Side-chain substitutions in a minibinder against TusA

The starting design was a 75-residue minibinder that laid its β-strands and adjoining loops against helices and loops of the sulfurtransferase TusA from Piscirickettsiaceae.

Target sequence: MAETTRIDAKGLKCPMPVIKLQQQTRKSHAGDRLLIECTDPGAEKDITSWCRVNKHKVIKIDATNTGCTIEIEVHTS

Starting design: DPNNGFEFSVRVRVSKGRVARVPVHARFDKNTVTVMIFPLRSLSRRVIRRVVRRVRRRVRRIAGSRRIRIYVLKQ

In silico complex, binder last:
Amino acid sequence: MAETTRIDAKGLKCPMPVIKLQQQTRKSHAGDRLLIECTDPGAEKDITSWCRVNKHKVIKIDATNTGCTIEIEVHTS
Amino acid sequence: DPNNGFEFSVRVRVSKGRVARVPVHARFDKNTVTVMIFPLRSLSRRVIRRVVRRVRRRVRRIAGSRRIRIYVLKQ
């Protein structure tokens, strides 16, 4: 069972949530699960656009009282 | 506005007979347009400068008085 790595991007504005996610994917292997926590209202769209381009799979997006969390599965090419 | 973003691509010559498509994601805020460039492969410094120049020109046409901030997010 793969563990989910949590990334704290709360309080960060565009483009910092995407940058933190990218940095973590470079340390990751295909199939690894990452969960990023965001408060920037635009972070969901920024992150999902970046994931689509890099072929990372968006597993789940959950609303929170201060923003959202996004869980992805890492793809390496 | 959290939904105020758009996407486009630029094409750039990387060598004789080879063109790379470079995806771009832009988000408009009150005073700034934040532009994220997503290269799909390693590009030379010279090619990156050309991409940035083309992206800035295209975004300038719609940015109004906003500052344009450009980030290159390599794989």
């Amino acid at each position: 069972m793969a563990e989910t790595t949590r990334i704290d991007a709360k309080g960060l504005k565009c483009p910092m949530p995407v940058i933190k996610l990218q940095q973590q994917t470079r340390k990751s292997h295909a199939g690894d699960r990452l969960l990023i926590e965001c408060t920037d209202p635009g972070a969901e769209k920024d992150i999902t656009s970046w994931c689509r381009v890099n072929k990372h799979k968006v597993i789940k997006i959950d609303a929170t009282n201060t923003g959202c969390t996004i869980e992805i599965e890492v793809h390496t090419s | 506005d959290p939904n105020n973003g758009f996407e486009f691509s630029v094409r750039v010559r990387v060598s004789k007979g080879r063109v790379a498509r470079v995806p771009v994601h832009a988000r408009f805020d009150k005073n700034t347009v934040t532009v994220m460039i997503f290269p799909l492969r390693s590009l030379s410094r010279r090619v990156i400068r050309r991409v940035v120049r083309r992206v800035r020109r295209r975004v300038r046409r719609i940015a109004g008085s906003r500052r344009i901030r450009i980030y290159v997010l390599k794989q």

All structures and binding effects described here came from computation, not measurement.

The binder's T34, M36 and Y71 gathered around the target loop bearing C14 and P15, while its L73 and F38 covered largely nonpolar helical surface. Its E7, H25 and R27 faced a polar region that included target D40, D46, S49 and R52. Each mutant was built from the current lead, the best design up to that point, and compared with it.

The first mutant, M36T, replaced a methionine on the third strand that rested against target C14 and P15. In this binder, M36T was predicted to reduce binding sharply, and it was dropped. No reliable bound arrangement emerged. The short, branched threonine probably could not fill the space that methionine had occupied.

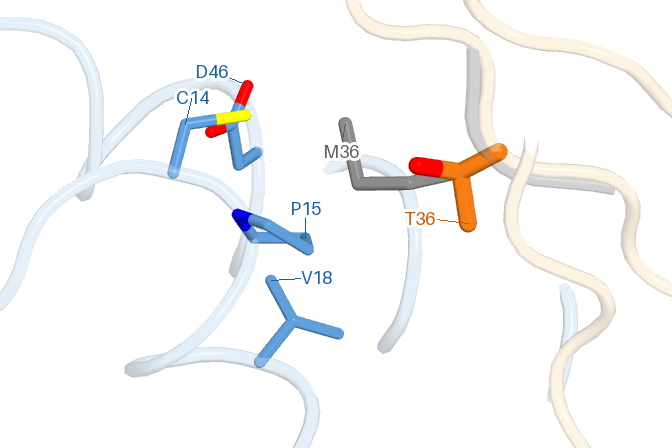
M36T laid onto the earlier pose, with the old side chain in gray, the new one in orange and target C14, P15, V18 and D46 in blue. The close-ups each come from a single predicted structure, whose polar contacts are dashed; a bond that most other predictions lack is treated as absent in the text.

E7D shortened a first-strand side chain that formed a hydrogen bond with target S49 and a salt bridge with target R52. The variant was expected to leave the binder far better able to bind, and it became the current lead. Aspartate kept both interactions, and binder H25 gained a hydrogen bond to target S49, although so small a change did not explain the size of the gain.

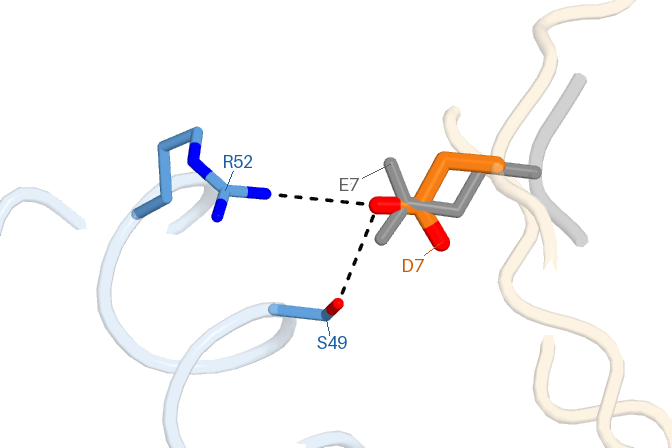
E7D beside target S49 and R52.

D7E/H25D/T34Y altered the binder's D7, which engaged target S49 and R52, its H25, which hydrogen-bonded to target D46 and S49, and its T34, which touched target C14. With these substitutions, the modelled interaction was severely undermined, and the lead stood. The binder could not be placed with confidence. A new carboxylate facing target D46 was a plausible cause, as was the bulk of tyrosine, but their effects were not separated.

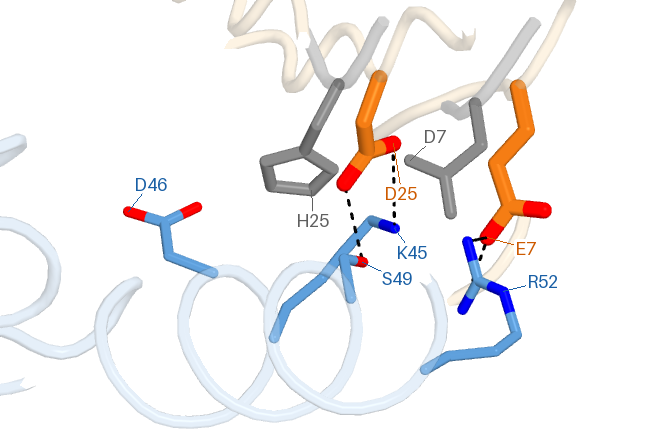
H25D and D7E with target K45, D46, S49 and R52.

L73N exchanged a fourth-strand leucine lying against target V18 and I19 for a polar residue of similar size. Incorporating it was predicted to reduce affinity greatly, so leucine stayed. Asparagine made a hydrogen bond to target Q22 but gave up both nonpolar contacts, apparently a poor trade on this hydrophobic stretch of helix.

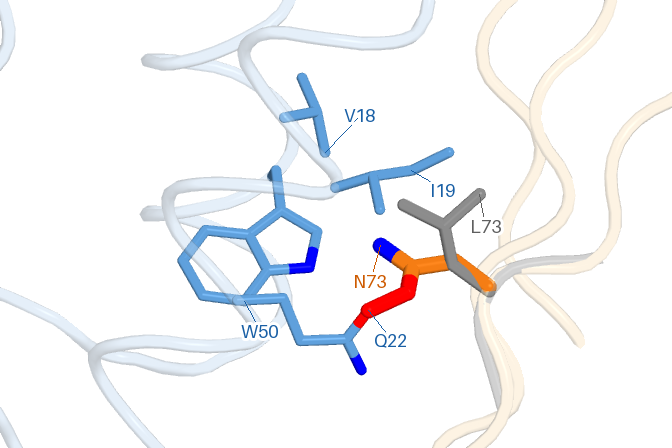
L73N among target V18, I19, Q22 and W50.

D29M changed a binder loop residue that had no persistent contact with the target. Its effect on binding was computed to be favorable, and the mutant became the current lead. Methionine made no lasting contact either, so the contacts left this gain unexplained.

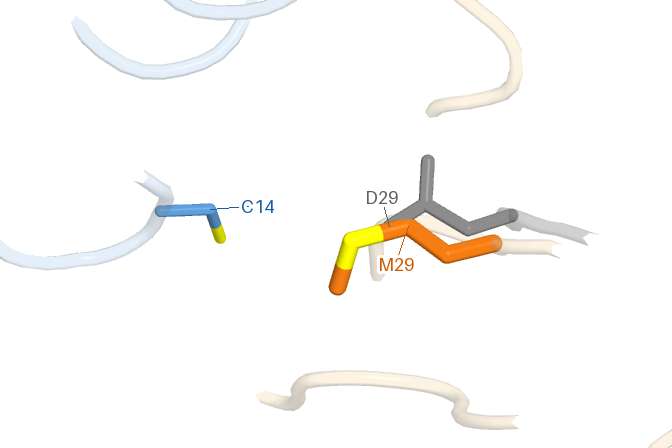
D29M shown with target C14.

D7T/Y71Q/L73I replaced the binder's acidic partner for target S49 and R52, its tyrosine on target P15, and its leucine against target V18, I19 and Q22. In this binder, the combination was predicted to weaken binding greatly, and it was set aside. Glutamine reached target P15 and I19, and isoleucine kept the leucine's partners, but threonine only grazed S49 and R52. Binder K74 also lost its backbone hydrogen bond to target R26. The missing salt bridge may have contributed, though no single substitution could be blamed.

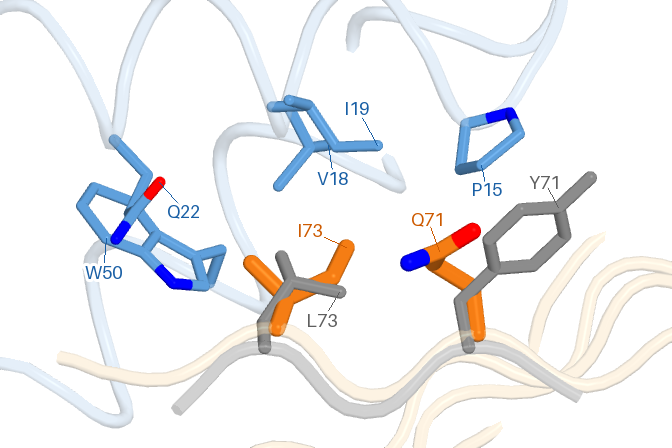
L73I and Y71Q with target P15, V18, I19, Q22 and W50.

H25D was next made alone. This second-strand histidine lay against target K45, D46 and S49 and hydrogen-bonded to the last two. The variant was expected to be far less able to bind, and histidine was retained. No dependable complex was obtained. Aspartate was probably repelled by target D46 and, when ionized, could not donate hydrogen bonds as histidine could.

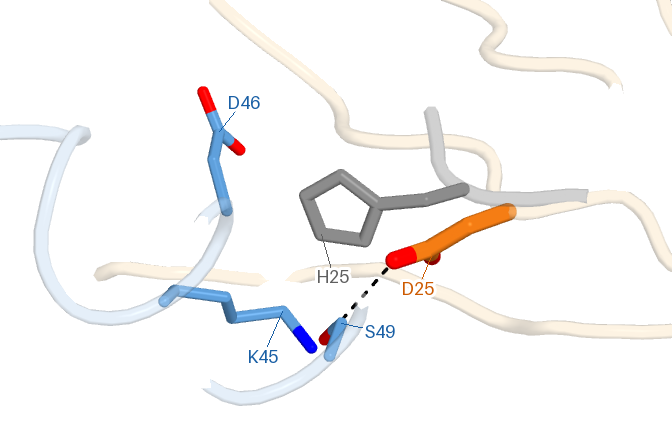
H25D beside target K45, D46 and S49.

G17R put arginine in place of a binder loop glycine that lay outside the interface. The modelled interaction was essentially undisturbed, and the substitution was not carried forward. Binder R27 gained some packing against target D46, but the new arginine found no steady partner, presumably because it was too distant.

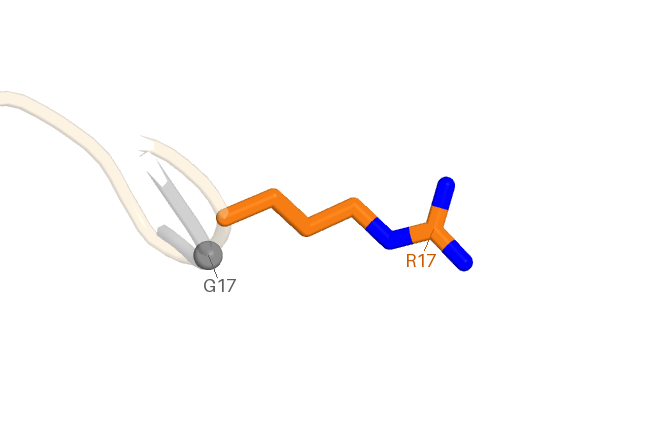
G17R, with no target residue near enough to be drawn.

G5E/F38V/K74Q changed a glycine that brushed target K45, a loop phenylalanine seated on target W50 and V53, and a lysine whose backbone hydrogen-bonded to target Q22 and R26. Incorporating all three was predicted to lower affinity steeply, and none was kept. The mutant had no convincing placement on the target. Loss of the aromatic ring was one possible reason, but the other substitutions could also have mattered.

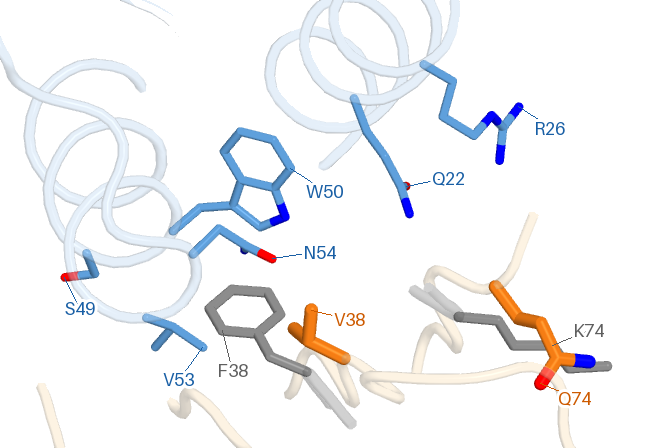
F38V and K74Q with target Q22, R26, S49, W50, V53 and N54.

F38R altered only the phenylalanine that covered target W50 and V53. When its effect on binding was computed, the verdict was strongly unfavorable, and the lead was unchanged. The binding mode became uncertain. A flexible, charged side chain was probably a poor substitute for a flat hydrophobic ring on this patch.

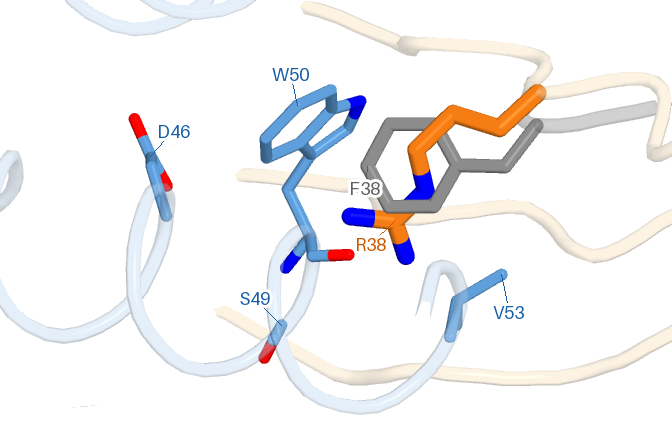
F38R near target D46, S49, W50 and V53.

D1G/G5T/S42K changed two binder loop residues without steady target contacts, D1 and S42, along with the first-strand glycine that skimmed target K45. In this binder, the set was predicted to boost binding, and all three substitutions passed into the current lead. Threonine now nestled against target K45, and binder F38 gained contact with target S49, while G1 and K42 remained unengaged. Threonine suits β-strands and offers more surface than glycine, which may have helped, but its contribution was not isolated.

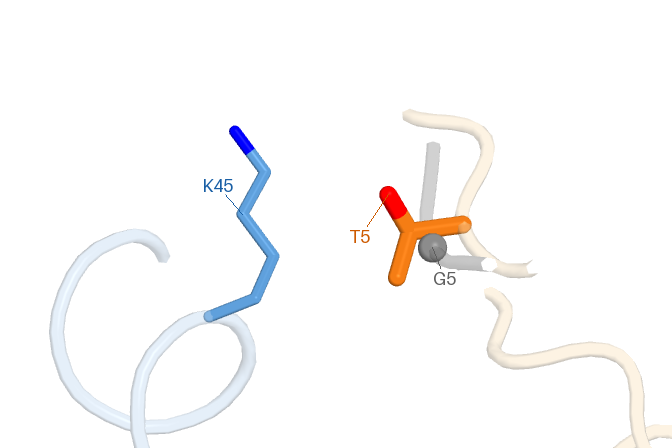
G5T beside target K45.

M36A trimmed to a methyl group the methionine that now touched target C14, P15 and D46. The variant was expected to leave the binder much less able to bind, and it was rejected. The binder shifted, bringing alanine against target P15 and I19. Its T5 parted from target K45, and its D7 lost the bonds to target S49 and R52. Methionine therefore seemed to help position the whole sheet.

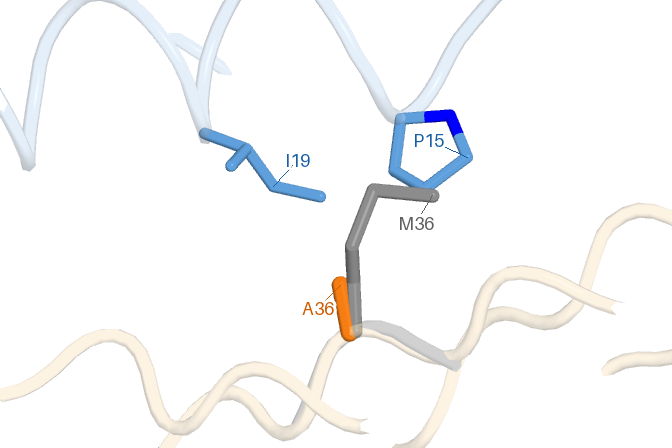
M36A with target P15 and I19, the old binder laid onto the new pose.

L73F enlarged the leucine that met target V18, I19 and Q22. With this substitution, the computed strength of the interaction was about the same, and the lead kept leucine. Phenylalanine held those contacts and also reached target W50. Elsewhere, binder R27 gained a hydrogen bond to the backbone of target G42, while binder D7 lost its hydrogen bond to target S49. The site appeared to accommodate a larger hydrophobic group without rewarding it.

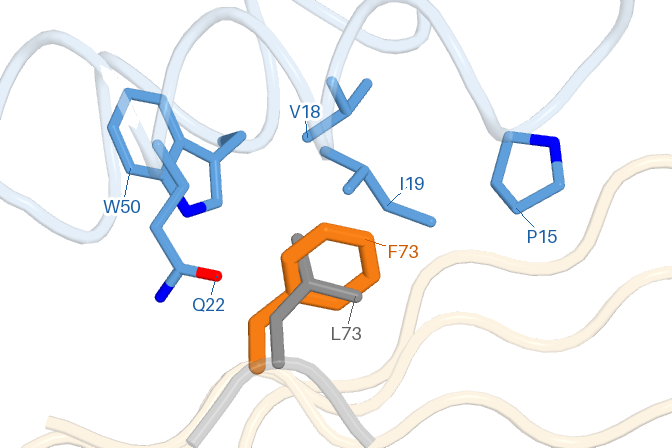
L73F among target P15, V18, I19, Q22 and W50.

L40D/Y71D/L73F combined the same substitution with aspartates in place of a loop leucine that grazed target V53 and the tyrosine on target P15. Incorporating them was predicted to reduce affinity severely, and the mutant was discarded. No trustworthy bound structure resulted. Because L73F alone had been tolerated, the likely cause was one or both aspartates, which would have brought charge close to nonpolar surface.

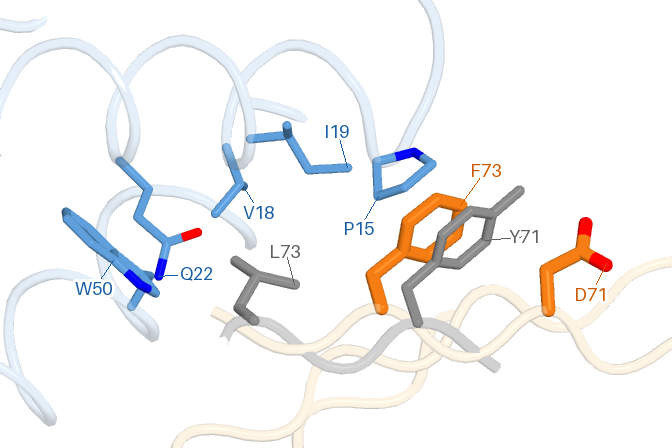
L73F and Y71D laid onto the earlier pose, with target P15, V18, I19, Q22 and W50.

D7E restored the original glutamate at the position bonded to target S49 and R52. Its modelled effect on binding was judged neutral, and aspartate stayed. Glutamate kept both bonds and binder M36 gained contact with target V18, while binder H25 and F38 lost touch with target S49. Either acid seemed to serve in this lead, suggesting that the earlier advantage of aspartate depended on the surrounding sequence.

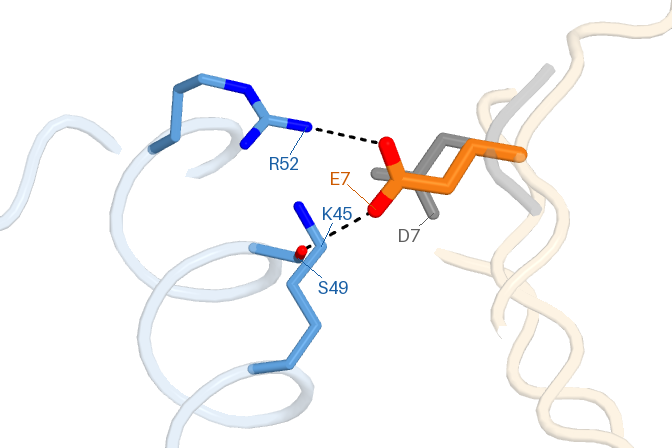
D7E with target K45, S49 and R52.

M36R placed another long side chain where methionine lay against target C14, P15 and D46. In this binder, it was predicted to impair binding greatly, and it was not adopted. The complex could not be modelled reliably. Even with the acidic target D46 nearby, length and positive charge apparently could not replace a snug nonpolar fit.

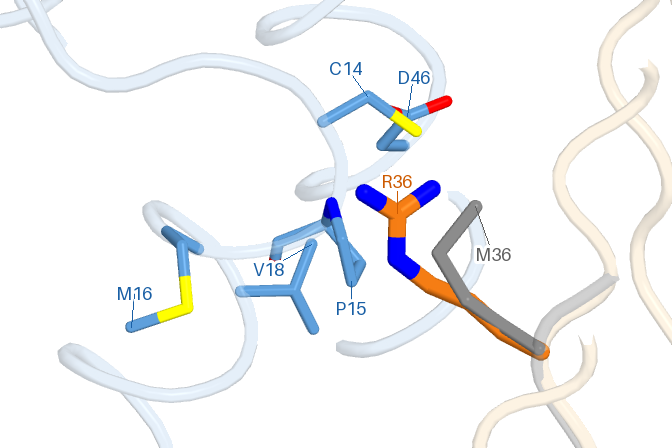
M36R laid onto the earlier pose, with target C14, P15, M16, V18 and D46.

D7P/T34R/F38Y changed the aspartate bonded to target S49 and R52, the threonine beside target C14 and P15, and the phenylalanine over target S49, W50 and V53. The variant was expected to be far less capable of binding, and the current lead remained. No clear binding mode was found. Proline might have disrupted the strand, arginine might have crowded the target loop, or the tyrosine hydroxyl might have fitted poorly; the mutant did not distinguish among these.

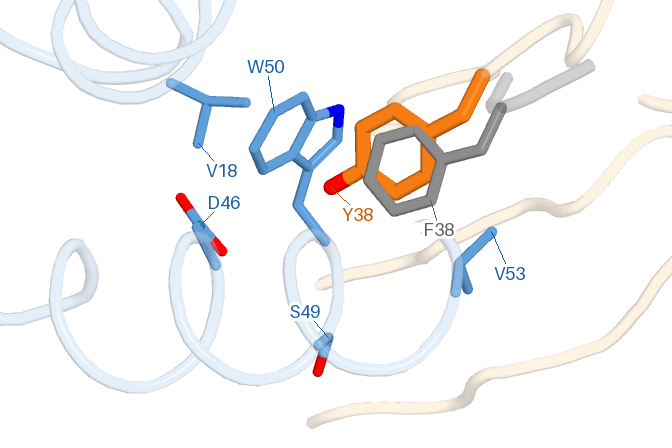
F38Y with target V18, D46, S49, W50 and V53.

R27I replaced a second-strand arginine that lay along target C14, G42 and D46 and formed salt bridges with target D40 and D46. Owing to R27I, the predicted interaction was badly undermined, and arginine was kept. The binder had no well-defined position on the target, most likely because isoleucine could not pair with the two carboxylates.

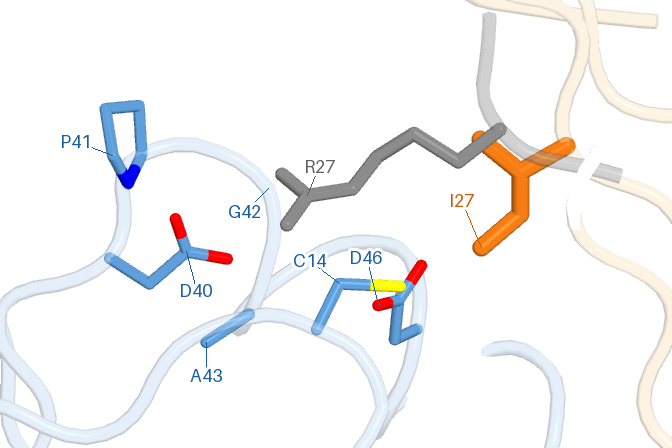
R27I among target C14, D40, P41, G42, A43 and D46.

The best design overall carried D1G/G5T/E7D/D29M/S42K. It was predicted to bind far better than the starting design, and its interface was modelled with confidence.

Final design: GPNNTFDFSVRVRVSKGRVARVPVHARFMKNTVTVMIFPLRKLSRRVIRRVVRRVRRRVRRIAGSRRIRIYVLKQ

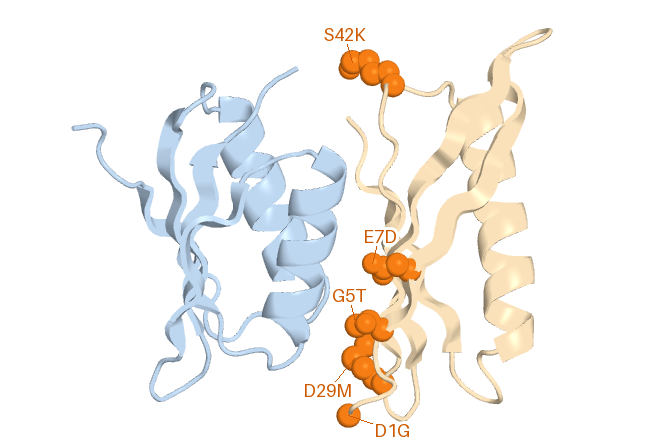
The final complex, with the target in pale blue, the binder in pale orange and the side chains that differ from the start as orange spheres.

Taken together, the predictions favored a binder that matched both the nonpolar and the polar parts of the TusA surface. The nonpolar part called for methionine at binder position 36 against target C14 and P15, phenylalanine at 38 over target W50 and V53, and leucine or phenylalanine at 73 against target V18 and I19. The polar part called for arginine at binder position 27 to pair with target D40 and D46, histidine at 25 beside target D46 and S49, and probably an acid at 7 facing target R52. Methionine at binder position 29 was favored for unclear reasons, and threonine at 5 only as part of a group. Binder T34 and Y71 also met the target loop but were never varied alone.

The predictions argued against shortening or charging binder position 36, and against arginine at 38, asparagine at 73, aspartate at 25 and isoleucine at 27. They favored leaving those central side chains intact and making adjustments around them.